# Side-chain changes in a nanobody against a DUF3263 domain-containing protein

The starting design was a 123-residue nanobody, modelled against a largely helical site on a DUF3263 domain-containing protein from Actinomycetes. All structures and outcomes here come from computed predictions of the interface, not from measurements.

Target sequence: MALSQLDLAVLAVERRTFRRRGEKEQAVRDELDLSATRYYQRLNALLDDPEALAADPVLVGRLRRLRDERTAGRDLDVGPAPRGQRDDRQDPPG

Starting design: QVQLVETGGGLVQAGGSLRLSCAASGSISGILSLGWFRQAPGKEREFVATIGRFSGKTYYADSVKGRFTISRDNGKNMVYLQMHSLKPEDTAIYYCAAGVRFPYRDASSYTYWGQGTQVTVSS

Predicted complex (target, then binder):
């Protein structure tokens, strides 16, 4: 199934560099109209989509490897919260 | 490469209405904003309106607020500017513009531009 325009926009966000905490999530909200939770749910599903791999093999390959390292019990800087359950903490620490 | 093609310009009486259309084509996957700017003879290009590609949020210049409406078609790469209560000072070349960030009002934040369509409002 061909990637949606929103799927392509998600991949485009993953190519960007964000310097400040929360900057990525704010850009995702403003530009893509997605909550952080829905963004990462969509990204995770997209990483398993053959069309995403075809669209950007380097990016998707790298993100798959980072996810695989996280699944093997190692926490990483990329993606959802490290605890494995949906994180109901909505406010960042003060 | 993104191509933008405006249509719908023309001559209209003061108090009248006009609808501009802009078709976006090409490599549009990175486009996050679509907007309209205008340039009257002897003046700088000025912001008119912008719409977020995914959110649908809209922003307007104060001079057109309440009279103009920007919208886009879901599933199509079209943006529209519906203009009501037109005044002679609305006479300008109207440009469709596309940007890779949202929300911004400065022309420098828009990467791609159409050729423009003339709107002339007679008194």
């Amino acid at each position: 199934m061909a990637l949606s325009q929103l799927d392509l926009a998600v991949l485009a966000v993953e190519r960007r560099t964000f310097r400040r905490r929360g900057e990525k999530e704010q850009a995702v909200r403003d530009e893509l109209d997605l909550s952080a939770t829905r963004y990462y749910q969509r990204l995770n599903a997209l990483l398993d989509d053959p069309e995403a791999l075809a669209a950007d093999p380097v990016l998707v390959g790298r993100l798959r490897r980072l996810r695989d390292e996280r699944t093997a019990g190692r926490d990483l800087d990329v993606g959802p919260a490290p605890r494995g359950q949906r994180d109901d903490r909505q406010d960042p620490p003060g | 490469q993104v191509q933008l093609v405006e249509t719908g310009g023309g001559l209209v009486q003061a108090g009248g209405s006009l609808r501009l259309s802009c078709a976006a084509s090409g490599s549009i996957s990175g486009i996050l904003s679509l907007g309209w700017f205008r340039q009257a003879p002897g003046k700088e290009r000025e912001f008119v309106a912008t719409i977020g590609r995914f959110s649908g949020k809209t922003y307007y210049a104060d001079s057109v607020k309440g009279r103009f409406t920007i919208s886009r078609d879901n599933g199509k790469n079209m943006v529209y500017l519906q203009m009501h209560s037109l005044k002679p000072e609305d006479t300008a070349i109207y440009y469709c513009a596309a940007g890779v960030r949202f929300p911004y009002r400065d022309a420098s934040s828009y990467t791609y531009w159409g050729q423009g369509t003339q709107v002339t409002v007679s008194s």

Numbering is sequential along each chain and follows no antibody scheme. In the binder's CDR2 loop, Phe54 lay against target Gln5, Leu6, Ala9, Glu31 and Leu32, Arg53 hydrogen-bonded to target Gln5, and Ser55 touched target Asp33. The binder's own Leu32, in CDR1, met target Glu31, while Arg101 in CDR3 rested against target Arg16.

## Leu32Phe, Val100Leu and Arg105Phe

The first variant enlarged binder Leu32, beside target Glu31, and replaced Val100 and Arg105, two CDR3 residues without lasting target contacts. The modelled interface deteriorated, and the starting design remained the running best. The variant could not be placed reliably, and no single change could be blamed.

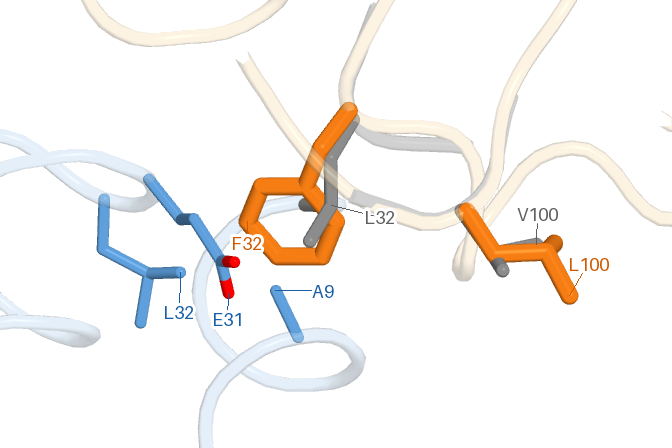
Leu32Phe and Val100Leu on the earlier pose near target Ala9, Glu31 and Leu32, with old side chains gray, new ones orange and target residues blue. These views use one predicted model apiece and draw its polar contacts as dashes; some don't hold up in repeat predictions, and the text doesn't count them.

## Arg101Lys

Binder Arg101, which touched the like-charged target Arg16, became lysine. This was predicted to destabilize the complex severely, leaving no dependable pose. Since the charge was retained, arginine's reach or its flat guanidinium group may have mattered.

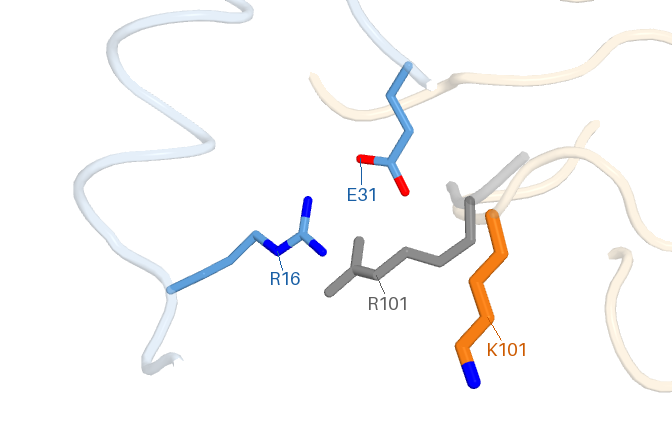
Arg101Lys on the earlier pose, with target Arg16 and Glu31.

## Leu32Phe, Phe54Ile and Ser109Asp

This variant changed binder Leu32, next to target Glu31; Phe54, which spanned target Gln5, Leu6, Ala9, Glu31 and Leu32; and Ser109, a CDR3 residue with no persistent contact. The modelled interface improved, and the variant became the running best.

Phe32 now covered target Ala9, Ala12, Val13, Glu31 and Leu32, while the smaller Ile54 retained target Gln5, Ala9 and Leu32. Binder Ser55 settled against target Glu31 with a hydrogen bond between their backbones, Lys57 bonded to the backbone of target Arg29, and Arg101 eased away from target Arg16. The ring probably filled the mostly nonpolar patch better than leucine had, although this variant did not separate the three changes.

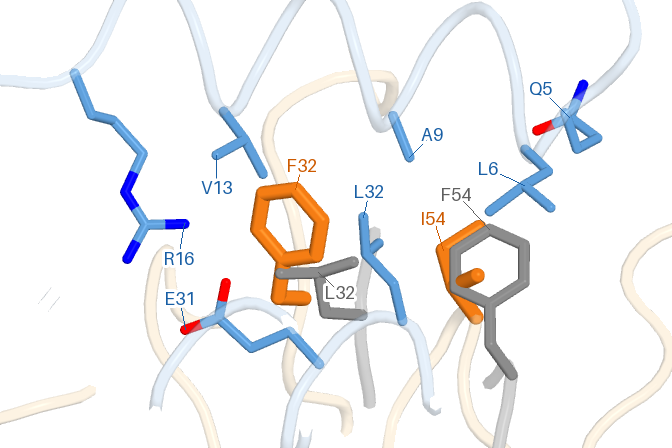
Phe54Ile and Leu32Phe among target Gln5, Ala9, Val13, Glu31 and Leu32.

## Ser55Gly

Glycine replaced binder Ser55, which touched target Glu31 and Leu32 and hydrogen-bonded to the backbones of Asp30 and Glu31. The modelled interface deteriorated sharply, and the binder's placement became uncertain. Removing the hydroxyl probably cost a hydrogen bond, and glycine may also have loosened CDR2.

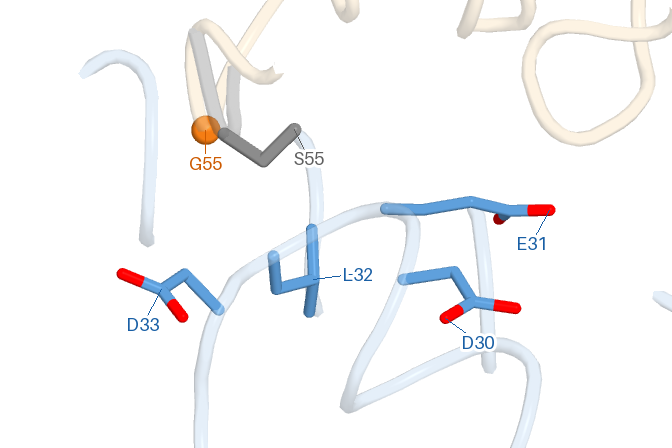
Ser55Gly on the earlier pose, beside target Asp30 through Asp33.

## Ile54Trp, Val100Ile and Arg101Tyr

Binder Ile54, against target Gln5, Ala9 and Leu32, was changed along with Val100 and Arg101, which only grazed target Arg16 and Glu31. Together the changes were predicted to destabilize the complex greatly, and no reliable pose emerged. Tryptophan may have been too bulky for a patch shared with Phe32, but either CDR3 change could also have contributed.

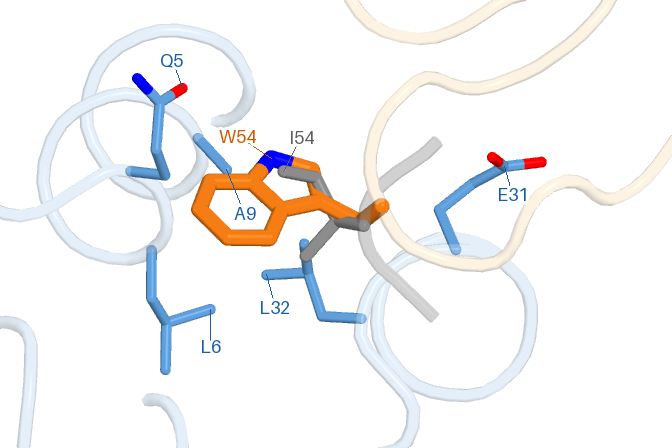
Ile54Trp with target Gln5, Leu6, Ala9, Glu31 and Leu32.

## Ser29Ala, Phe32Leu and Val100Gly

In CDR1, Ser29 had brushed target Leu8, Ala9, Ala12 and Arg15, and Phe32 had covered the nonpolar patch; Val100 lay at the edge of the interface. With all three replaced, the modelled interface deteriorated greatly and lost its defined arrangement. Reduced packing at position 32 and a more flexible CDR3 were both plausible causes.

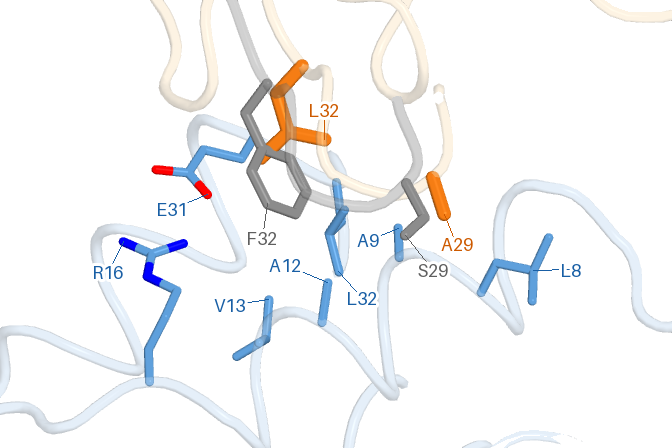
Phe32Leu and Ser29Ala near target Leu8, Ala9, Ala12 and Val13.

## Phe32Tyr, Lys57Arg and Arg101Tyr

This variant added a hydroxyl to binder Phe32 on the nonpolar patch, and replaced both Lys57, bonded to the backbone of target Arg29, and the peripheral Arg101. A large destabilization was predicted, with no trustworthy pose. A hydroxyl can be costly to bury among nonpolar groups, though its effect was not isolated here.

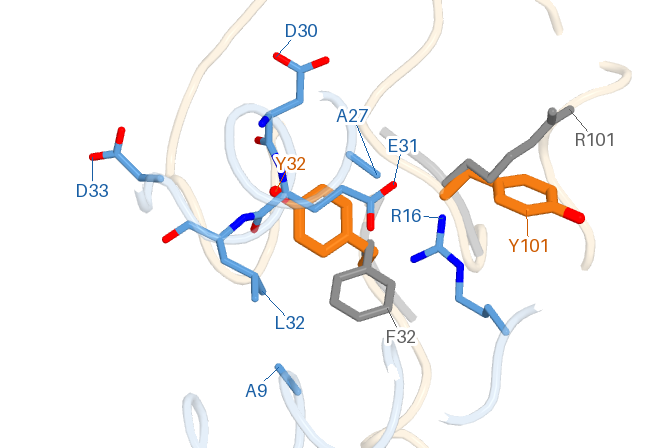
Phe32Tyr and Arg101Tyr on the earlier pose, near target Ala9, Arg16, Glu31 and Leu32.

## Phe102Gly

Phe102 in CDR3, which lay against target Asp30 and hydrogen-bonded through its backbone to target Glu31, became glycine. The modelled interface deteriorated. Gly102 only skimmed target Arg16 and Glu31, and binder Pro103 lost contact with target Asp30. Binder Tyr104 gained packing and a hydrogen bond with target Glu31, apparently too little to replace the ring.

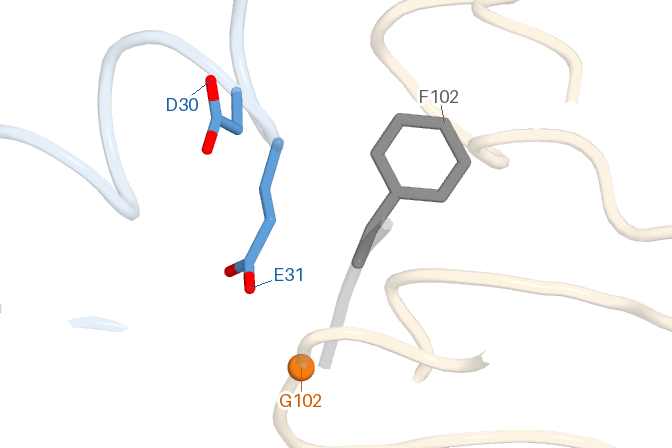
Phe102Gly beside target Asp30 and Glu31.

## Arg101Phe

Phenylalanine replaced binder Arg101, then in light contact with target Arg16 and Glu31. The change was predicted to destabilize the complex strongly, and the binder had no settled position. Such faint contacts did not explain so large an effect.

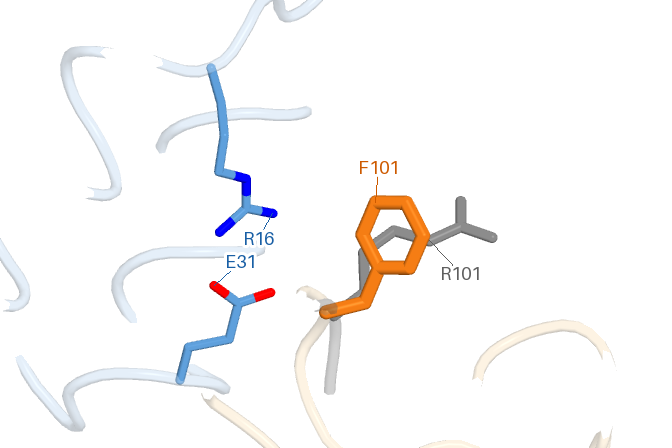
Arg101Phe on the earlier pose, with target Arg16 and Glu31.

## Phe32Leu

Binder Phe32, in contact with target Ala9, Ala12, Val13, Glu31 and Leu32, was returned to leucine on its own. The modelled interface deteriorated severely, leaving the pose unresolved. The running best therefore depended on this phenylalanine, probably because its broad ring reached across more of the patch.

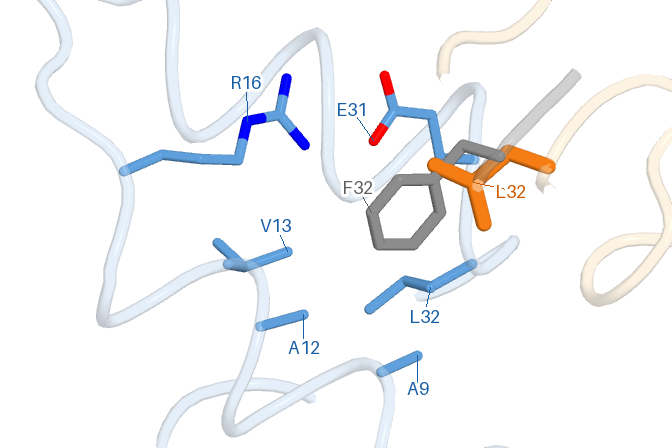
Phe32Leu with target Ala9, Ala12, Val13, Glu31 and Leu32.

## Ile54His

Histidine took the place of binder Ile54 against target Gln5, Ala9 and Leu32. The predicted result was a far less stable complex with no dependable geometry. A flat, polar ring probably matched the alanine and leucine surface poorly.

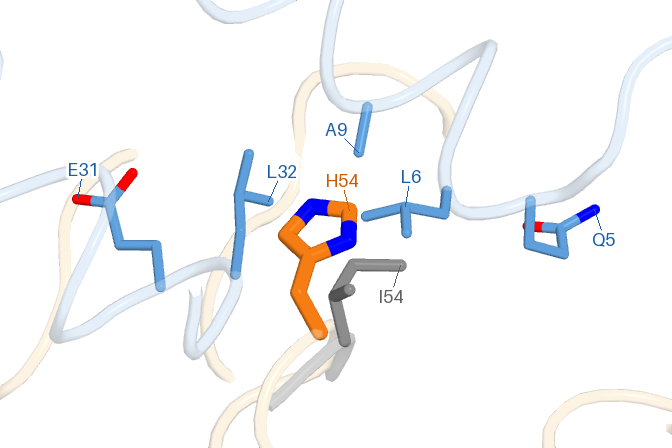
Ile54His on the earlier pose, near target Gln5, Ala9 and Leu32.

## Ile54Lys

The same isoleucine, with the same neighbors, was next changed to lysine. The modelled interface deteriorated greatly, and the binder could not be positioned with certainty. Burying a charge was a likely penalty, consistent with a preference here for a compact hydrophobic side chain.

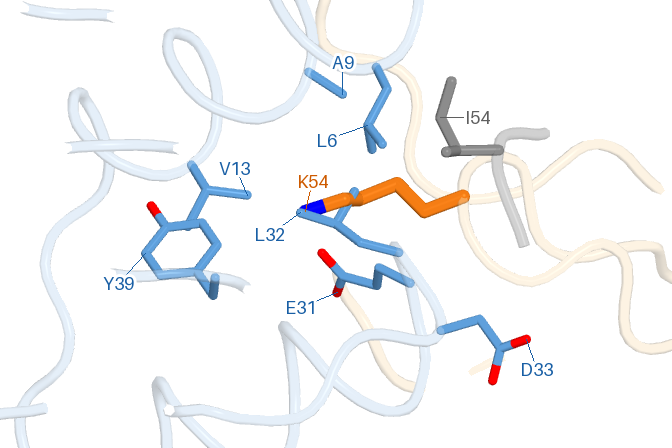
Ile54Lys on the earlier pose, near target Leu6, Ala9, Val13, Leu32 and Tyr39.

## Arg105Phe

Arg105 in CDR3, which had no sustained contact with the target, became phenylalanine. This was predicted to stabilize the complex substantially and was carried into the running best. Phe105 made no lasting contact either, so direct interactions did not explain the gain; an effect on loop shape was possible. The same change had been part of the first variant, showing that a favorable change can go unseen in another combination.

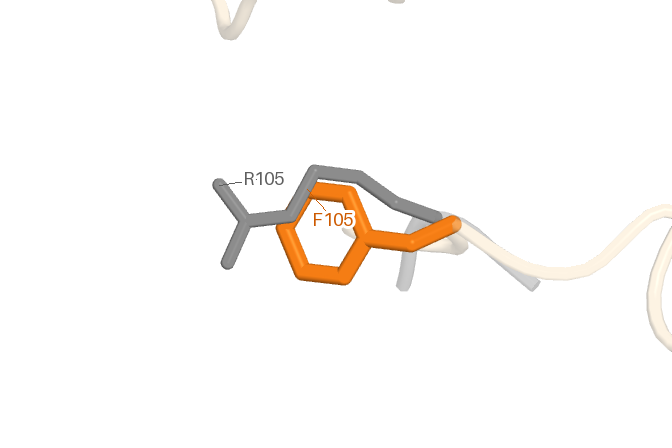
Arg105Phe, with no target residue close enough to be drawn.

## Tyr104Leu

The adjacent binder Tyr104, also without a regular target partner, became leucine. The modelled interface improved, giving a new running best. Leu104 formed no persistent contact, but binder Arg101 lost both its proximity to target Arg16 and a salt bridge to target Glu23. Relief of charge repulsion may have outweighed the lost attraction.

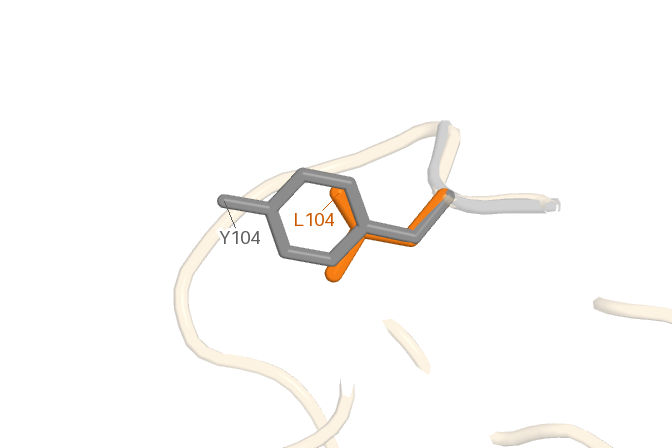
Tyr104Leu, with no target residue near enough to appear.

## Lys57Arg, Arg101Asp and Phe102Met

This variant replaced binder Lys57, bonded to the backbone of target Arg29; Arg101, lightly touching target Arg16 and Glu31; and Phe102, lying across target Asp30 and Glu31. The changes were predicted to destabilize the complex severely, and no clear pose remained. An aspartate near acidic target residues or the loss of the ring could have been responsible, and Lys57Arg could not be excluded.

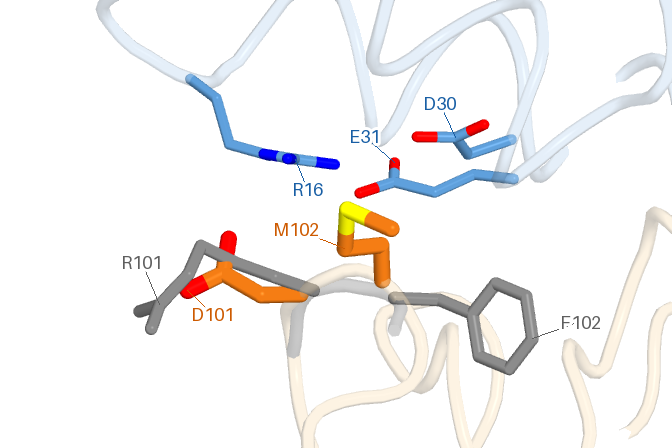
Phe102Met and Arg101Asp on the earlier pose, with target Arg16, Asp30 and Glu31.

## Phe102Trp

Binder Phe102, resting on target Asp30 and Glu31 and bonded through its backbone to the latter, was enlarged to tryptophan. The modelled interface deteriorated sharply. Trp102 still touched both residues but lacked the hydrogen bond, and binder Ser55 lost its bonds to both backbones and its packing against target Glu31. The larger ring probably shifted the binder enough to disturb CDR2.

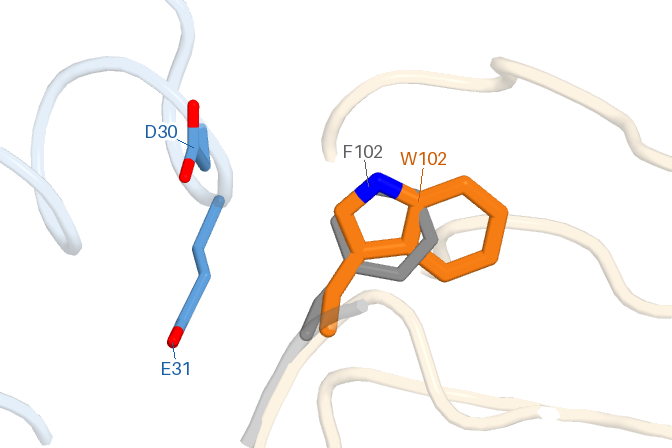
Phe102Trp against target Asp30 and Glu31.

## Ser55Asn

Asparagine replaced binder Ser55, which bonded to the backbones of target Asp30 and Glu31 and lay along Glu31, Leu32 and Asp33. The change was predicted to destabilize the complex greatly. Asn55 kept only the bond to Asp30 and contact with Glu31. Binder Ile54, Lys57 and Phe102 also parted from target Gln5, Arg29 and Asp30, respectively, suggesting that the longer side chain pried the surfaces apart.

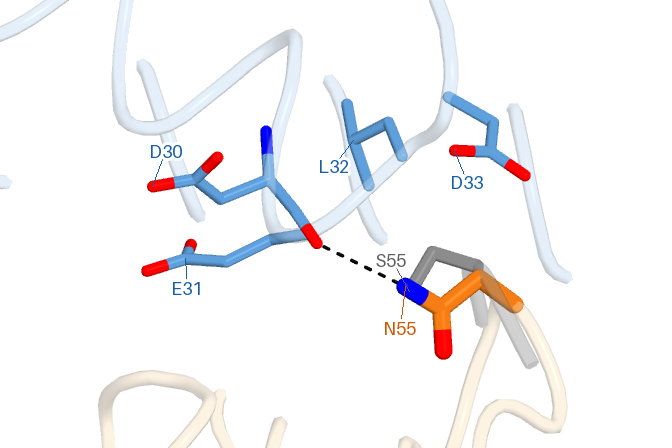
Ser55Asn beside target Asp30, Glu31, Leu32 and Asp33.

## The final design and what the predictions favor

The best design overall carried Leu32Phe, Phe54Ile, Tyr104Leu, Arg105Phe and Ser109Asp. Its interface was modelled with confidence and was greatly improved over the start.

Final design: QVQLVETGGGLVQAGGSLRLSCAASGSISGIFSLGWFRQAPGKEREFVATIGRISGKTYYADSVKGRFTISRDNGKNMVYLQMHSLKPEDTAIYYCAAGVRFPLFDASDYTYWGQGTQVTVSS

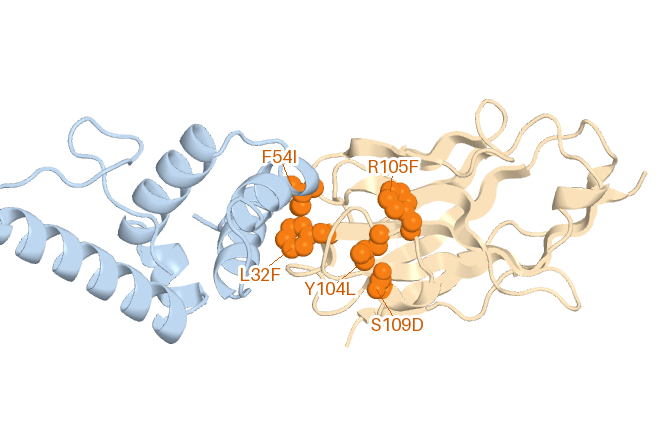
The final complex, with the target pale blue, the binder pale orange and side chains that differ from the start as orange spheres.

The predictions favored hydrophobic cover for the helical patch around target Ala9, Ala12, Val13 and Leu32, supplied by phenylalanine at binder position 32 and a compact isoleucine at 54. Polar contacts bordered this patch: binder Arg53 bonded to target Gln5, Lys57 to the backbone of target Arg29, and a small serine at 55 to the backbones of target Asp30 and Glu31. In CDR3, Phe102 and Pro103 lay against target Asp30, while leucine at 104 and phenylalanine at 105 helped without sustained contact.

The predictions disfavored leucine at binder position 32, histidine or lysine at 54, and both the smaller and the larger replacements tried at 55 and 102. They also favored keeping Arg101, since every variant that replaced it fared much worse despite its modest contacts.